# A minibinder against a Leptospira RelE/ParE family toxin

The target was a RelE/ParE family toxin from a type II toxin-antitoxin system of Leptospira. Its site consisted mainly of a helix and the following loop, where hydrophobic side chains lay among charged ones. An 80-residue minibinder faced it with helices 2 and 3.

Target sequence: MKFKIQLLEPAEDFLLKLENKLKAKAFKTIELLAEFGPELREPFSKKIQGYTGLFELRIKQGSNICRLFYFFQKRKVIIITSGFIKKDQKTDKDELDKAYKLMNTFKGELI

Starting binder: SIEEDSKKIVEKIELYDKEQEKAKKEKAPDFSEILKTPIDSLMDMARNLKKKYGSTPLQKKTSFKIFDIADKFFKALAAQ

In silico complex, binder last:
């Protein structure tokens, strides 16, 4: 009952650039997401208020924090759109808007 | 059995709770590292339980307990 993970190009590029320990933790957390799907919840996953259908995956390795944005697609597929390094406790609206646009573009191209 | 594995997990959660309280009292130099170990272990326990037993009521109940204690530890790290 494992979900299939598909990475959009911005998410792939982001993950490849991560420092090794944070990268390993990110892929381990993605495996957790694949295993649990919609059952995954805090502290690992959160639904994003104001962005219908968009979720964030939370990765922490020491003092290094990053976020991956994702949404659910048909046939047990999870699409990871993008990610960023969280430097402060401040939420980056630009990263949210980017992920939401990627999600909506993806859904529009399935026609 | 899932009952035995779930009991062992509950016991380990209690040990991690005690370990966290001890680390807070002692203000250990590696405080952040001590807190991270329980979270990694909790994530592995949840994955292994689901891999071994699939989706069952006891598996879900035990996994949610794991997520709850992990959330407690995660919030403690964020509060630093």
């Amino acid at each position: 009952m494992k979900f299939k993970i598909q990475l959009l190009e911005p998410a792939e590029d982001f993950l490849l650039k991560l420092e090794n320990k944070l990268k390993a933790k990110a892929f381990k957390t993605i495996e957790l997401l694949a295993e649990f799907g919609p059952e995954l919840r805090e502290p690992f996953s959160k639904k994003i208020q104001g962005y219908t259908g968009l979720f964030e995956l939370r990765i922490k390795q020491g003092s290094n924090i990053c976020r991956l944005f994702y949404f659910f697609q048909k046939r047990k597929v999870i699409i990871i759109t993008s990610g960023f390094i969280k430097k402060d406790q401040k939420t980056d609206k630009d990263e949210l808007d980017k992920a939401y646009k990627l999600m909506n573009t993806f859904k529009g191209e399935l026609i | 059995s899932i009952e035995e594995d779930s009991k062992k997990i509950v016991e380990k959660i209690e040990l991690y709770d005690k370990e966290q309280e001890k680390a807070k009292k002692e203000k250990a130099p590696d405080f952040s590292e001590i807190l991270k170990t329980p979270i990694d272990s909790l994530m592995d326990m949840a994955r292994n339980l689901k891999k071994k037993y699939g989706s069952t009521p006891l598996q879900k109940k035990t996994s949610f307990k794991i997520f709850d204690i992990a959330d407690k530890f995660f919030k403690a790290l964020a509060a630093q």

Every binding verdict came from evaluating a predicted structure, so neither structures nor outcomes were measured. Each mutant was compared with the parent sequence, the best design so far. Residues belong to the binder unless assigned to the target.

## 1. S32V/F74W

S32 in helix 2 had no steady contact, while F74 in helix 3 rested on target P43 and K60. The model indicated improved binding, and both edits were kept. V32 also lacked a partner, but W74 additionally reached target R58. The broader ring may have helped, though it was not tested alone.

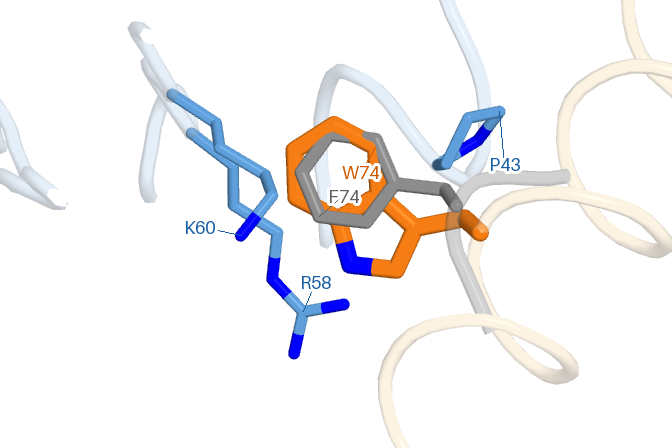
F74W, with the old side chain gray, the new one orange, and target P43, R58 and K60 blue. Only one of the repeated predictions is pictured each time, with dashes for its possible hydrogen bonds; the description keeps to bonds found in a majority of the models.

## 2. A46I/R47W

In helix 2, A46 touched target F36, while R47 met target L32 and formed a salt bridge with target E35. Predicted binding moved downward, so the parent sequence stayed. I46 now met target L32 and F44, and W47 target K28 and L32. Neighbouring contacts were rearranged, suggesting that the combined bulk fitted poorly.

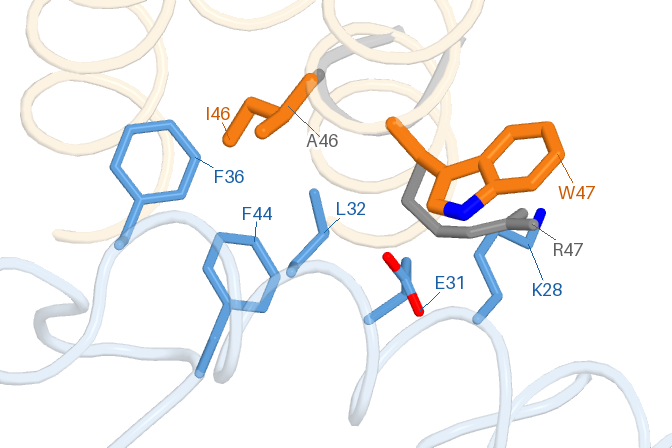
A46I/R47W near target K28, L32, F36 and F44, with the old binder overlaid on the new pose.

## 3. R47I

R47, with its contacts to target L32 and E35, was next replaced alone. The edit was predicted to improve binding greatly and was kept. I47 lay against target E31 and L32, K51 paired with target E31, and K50 hydrogen-bonded to the backbone of target E35. A compact hydrophobic residue probably covered this patch while leaving the lysines room.

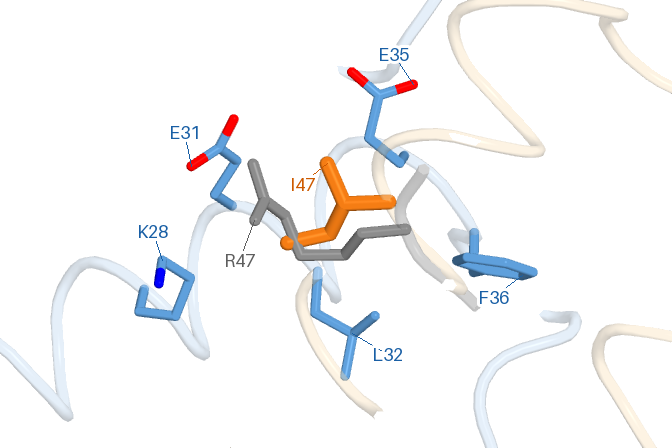
R47I with target K28, E31, L32, E35 and F36.

## 4. D71K/L77I

In helix 3, D71 touched target P43 near the like-charged target E42, and L77 touched target K60. The modelled mutant looked like a far worse binder than the parent sequence. It adopted another pose, with K71 bridging to target E31 and I77 against target A24. The charge reversal thus produced no pairing with target E42.

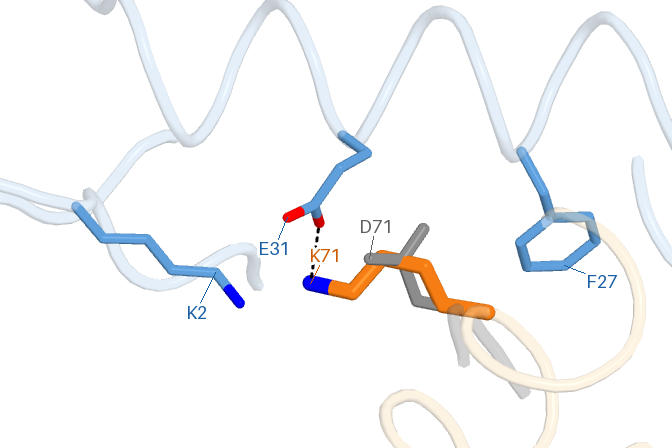
D71K near target K2, F27 and E31, with the old binder overlaid on the new pose.

## 5. A46L/D71K

These edits replaced A46, against target F36, and D71, beside target E42 and P43. The computed verdict was much poorer binding. No reliable arrangement of the complex emerged, so contacts could not explain the loss.

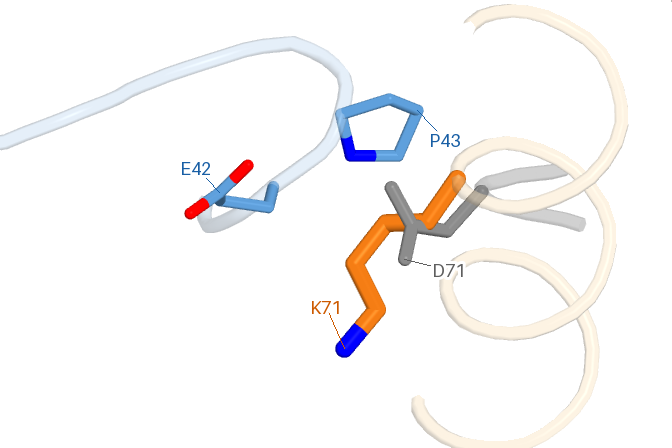
D71K near target E42 and P43, with the mutant overlaid on the earlier pose.

## 6. K36D/K60R

K36 in helix 2 touched target G62, and binder K60 in helix 3 paired with target E39. Introduced into the parent sequence, the edits produced a predicted gain in binding and were kept. D36 hydrogen-bonded to the backbone of target G62, while R60 added packing to its salt bridge. Either could have contributed.

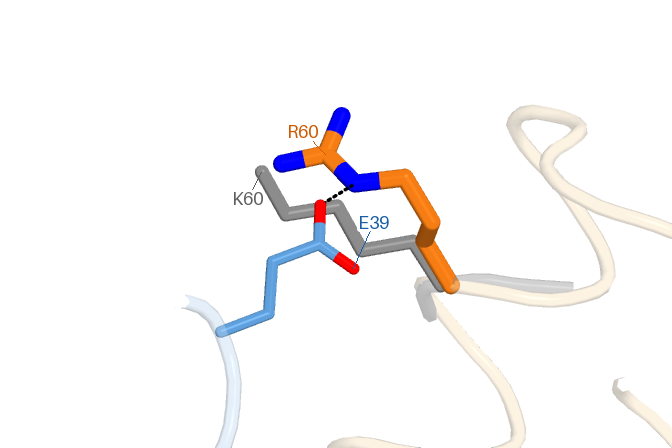
K60R with target E39.

## 7. R60K/W74E

R60 paired with target E39, and W74 covered target P43, F44, R58 and K60. The model reported improved binding, and both edits were carried forward. The restored lysine still held target E39, while E74 touched target P43 and bridged to target K60. That charge pair plausibly outweighed the lost aromatic packing, although neither edit was isolated.

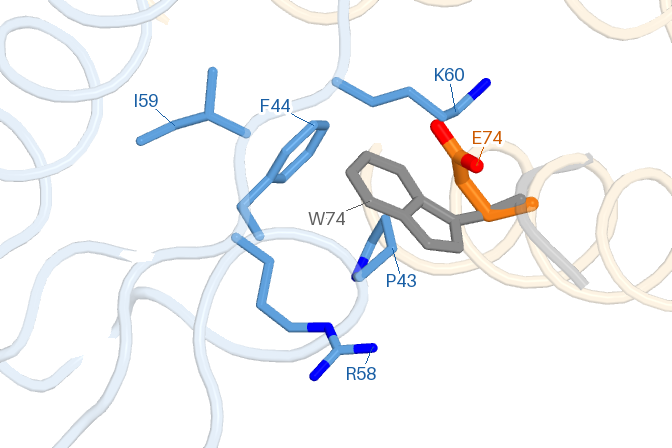
W74E with target P43, F44, R58, I59 and K60.

## 8. K50F/D71K

K50 in helix 2 lay along target E35 and F36, bonding to the former's backbone; D71 touched target E42 and P43. Modelled binding fell steeply. F50 kept only its packing against target E35, and K71 formed no salt bridge with target E42. Losing the hydrogen bond, along with salt bridges from D40 and E74, may have been costly.

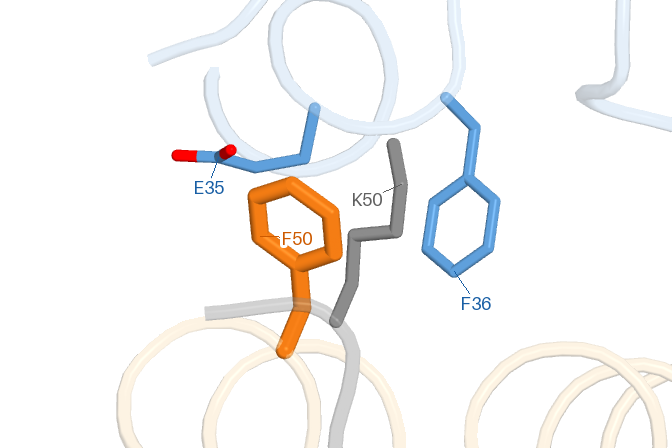
K50F with target E35 and F36.

## 9. K50Y/K51D

Both lysines touched target E35, and K51 also paired with target E31. Their replacement was predicted to impair binding severely. The pose shifted, placing Y50 against target E31, L32 and E35 and pairing D51 with target K28. Repulsion between aspartate and the target glutamates may have encouraged the move.

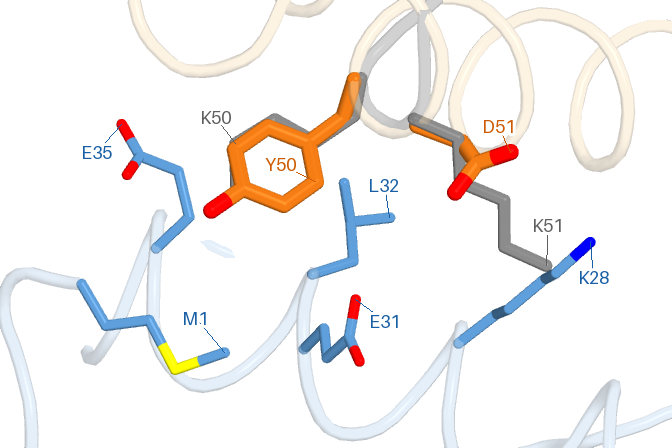
K50Y/K51D near target K28, E31, L32 and E35, with the old binder overlaid on the new pose.

## 10. D40G/D68S

D40 in helix 2 bridged to target K25 and K28, and D68 in helix 3 to target R41. In the model, this mutant looked weaker than the parent sequence. G40 only grazed target K28, while S68 hydrogen-bonded to target R41. These basic residues apparently favored acidic partners, and glycine may also have loosened the helix.

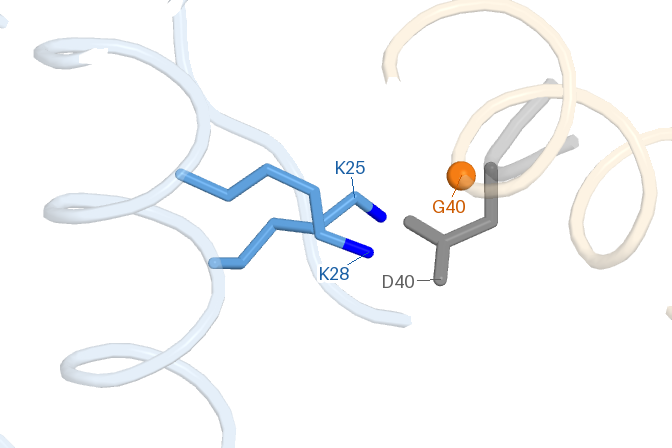
D40G with target K25 and K28.

## 11. K50Y/E74W

K50 held the backbone of target E35, and E74 paired with target K60. The predicted result was poorer binding. Y50 hydrogen-bonded to target E39 instead, and W74 spread across target P43, F44, R58 and K60. The added packing seemingly did not repay the original polar interactions.

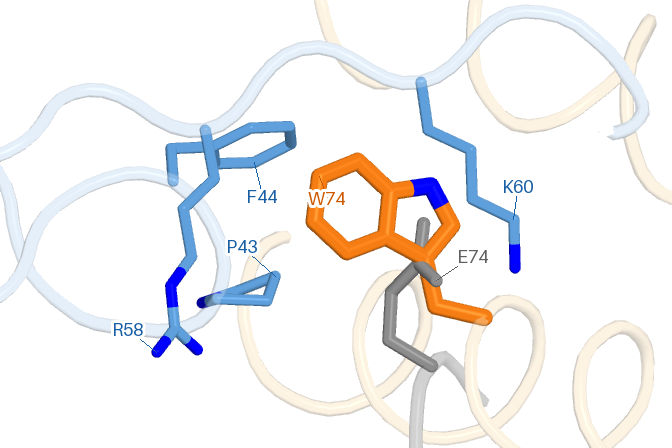
E74W with target P43, F44, R58 and K60.

## 12. A46W/I47W

A46 sat against target F36, and I47 against target E31 and L32. Placed in the parent sequence, the tryptophans produced a large loss in computed binding. Both kept those partners, but M43 lost target K25 and K28, suggesting that the rings propped helix 2 away from the surface.

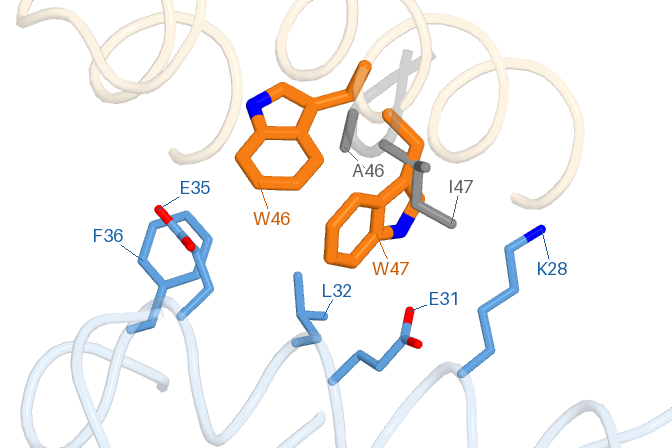
A46W/I47W near target E31, L32 and F36, with the old binder overlaid on the new pose.

## 13. K50Y/K75G

K50 contacted target E35 and F36, while K75 in helix 3 bridged to target E42. The model returned greatly impaired binding. In a different pose, Y50 bonded to the target backbone at E39 and R41, and G75 had no lasting contact. Removing polar anchors from both helices probably undermined the earlier arrangement.

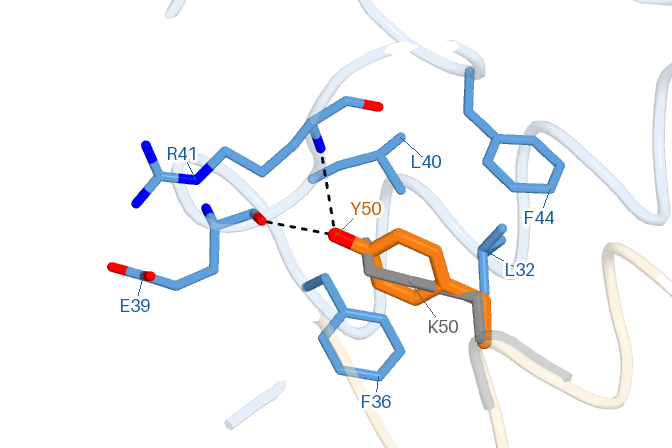
K50Y near target L32, F36, E39 and R41, with the old binder overlaid on the new pose.

## 14. F64K/F67I

In helix 3, F64 lay over target E39 and R41, and F67 nestled among target F36, L40, R41 and F44. Predicted binding declined. K64 merely brushed target R41, which was also the only partner left to I67. The rings probably supplied coverage that their replacements could not.

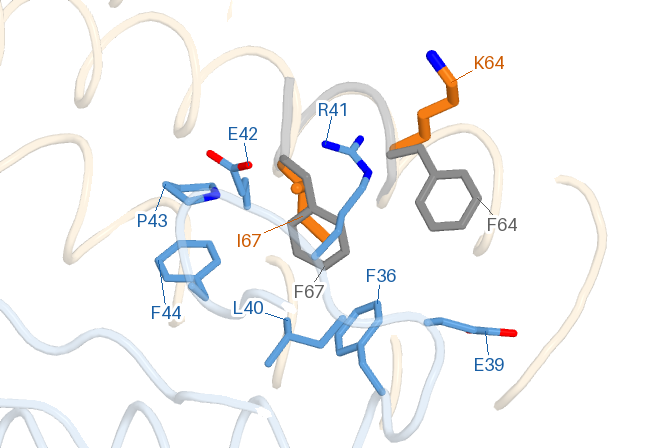
F64K/F67I with target F36, E39, L40, R41 and F44.

## 15. D68P/A70L

D68 paired with target R41, and nearby A70 fitted against target P43 and F44. According to the model, the edits impaired binding sharply. P68 had no steady partner, and L70 retained only target F44. Proline may have distorted helix 3 besides removing a salt bridge, and leucine may have crowded the target loop.

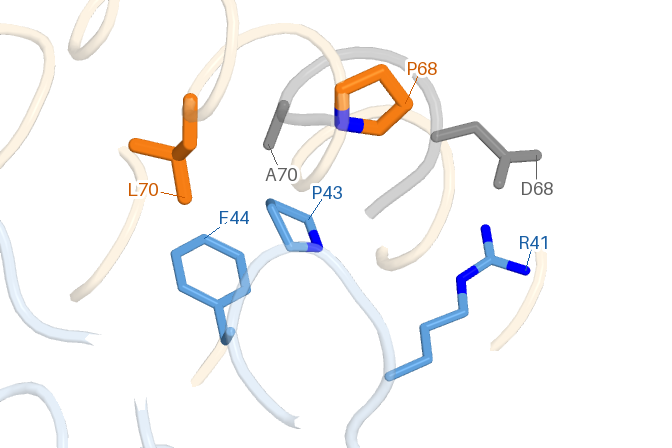
D68P/A70L with target R41, P43 and F44.

## 16. A46F/K60Y

A46 touched target F36, and binder K60 bridged to target E39. The prediction was far poorer binding. The mutant could not be placed with confidence, leaving crowding and the lost charge as conjectures.

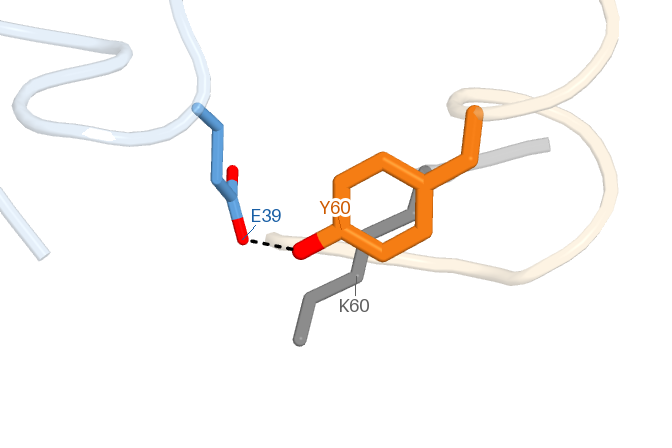
K60Y with target E39.

## What the target favored

The best design was mutant 7, which differed from the start by S32V/K36D/R47I/F74E. It was predicted to bind far better than the start, through a confidently modelled interface.

Final binder: SIEEDSKKIVEKIELYDKEQEKAKKEKAPDFVEILDTPIDSLMDMAINLKKKYGSTPLQKKTSFKIFDIADKFEKALAAQ

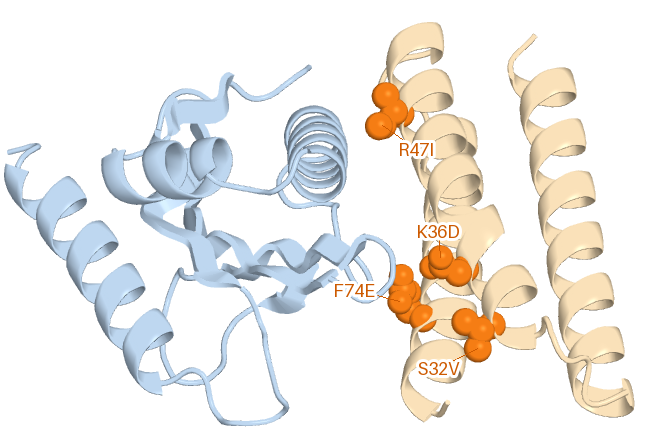
The final complex, with the target pale blue, the binder pale orange and side chains differing from the start as orange spheres.

The predictions favored a hydrophobic centre of M43, A46, I47, F64, F67 and A70, covering the target around L32, F36, R41 and F44. Isoleucine at 47 had the clearest support, since that edit was made alone. Paired edits suggested keeping aromatic rings at 64 and 67 and small side chains at 46 and 70.

Around this centre, the predictions favored complementary charges: acidic residues at 40, 44, 68 and 74 facing target K25, K28, R41 and K60, and basic residues at 51, 60 and 75 facing target E31, E39 and E42. Lysine at 50 supplied a hydrogen bond to the target backbone. Larger residues at 46, tryptophan at 47, aromatics at 50, lysine at 71, and glycine or proline in the contact helices appeared best avoided, although each was only ever tested alongside another edit.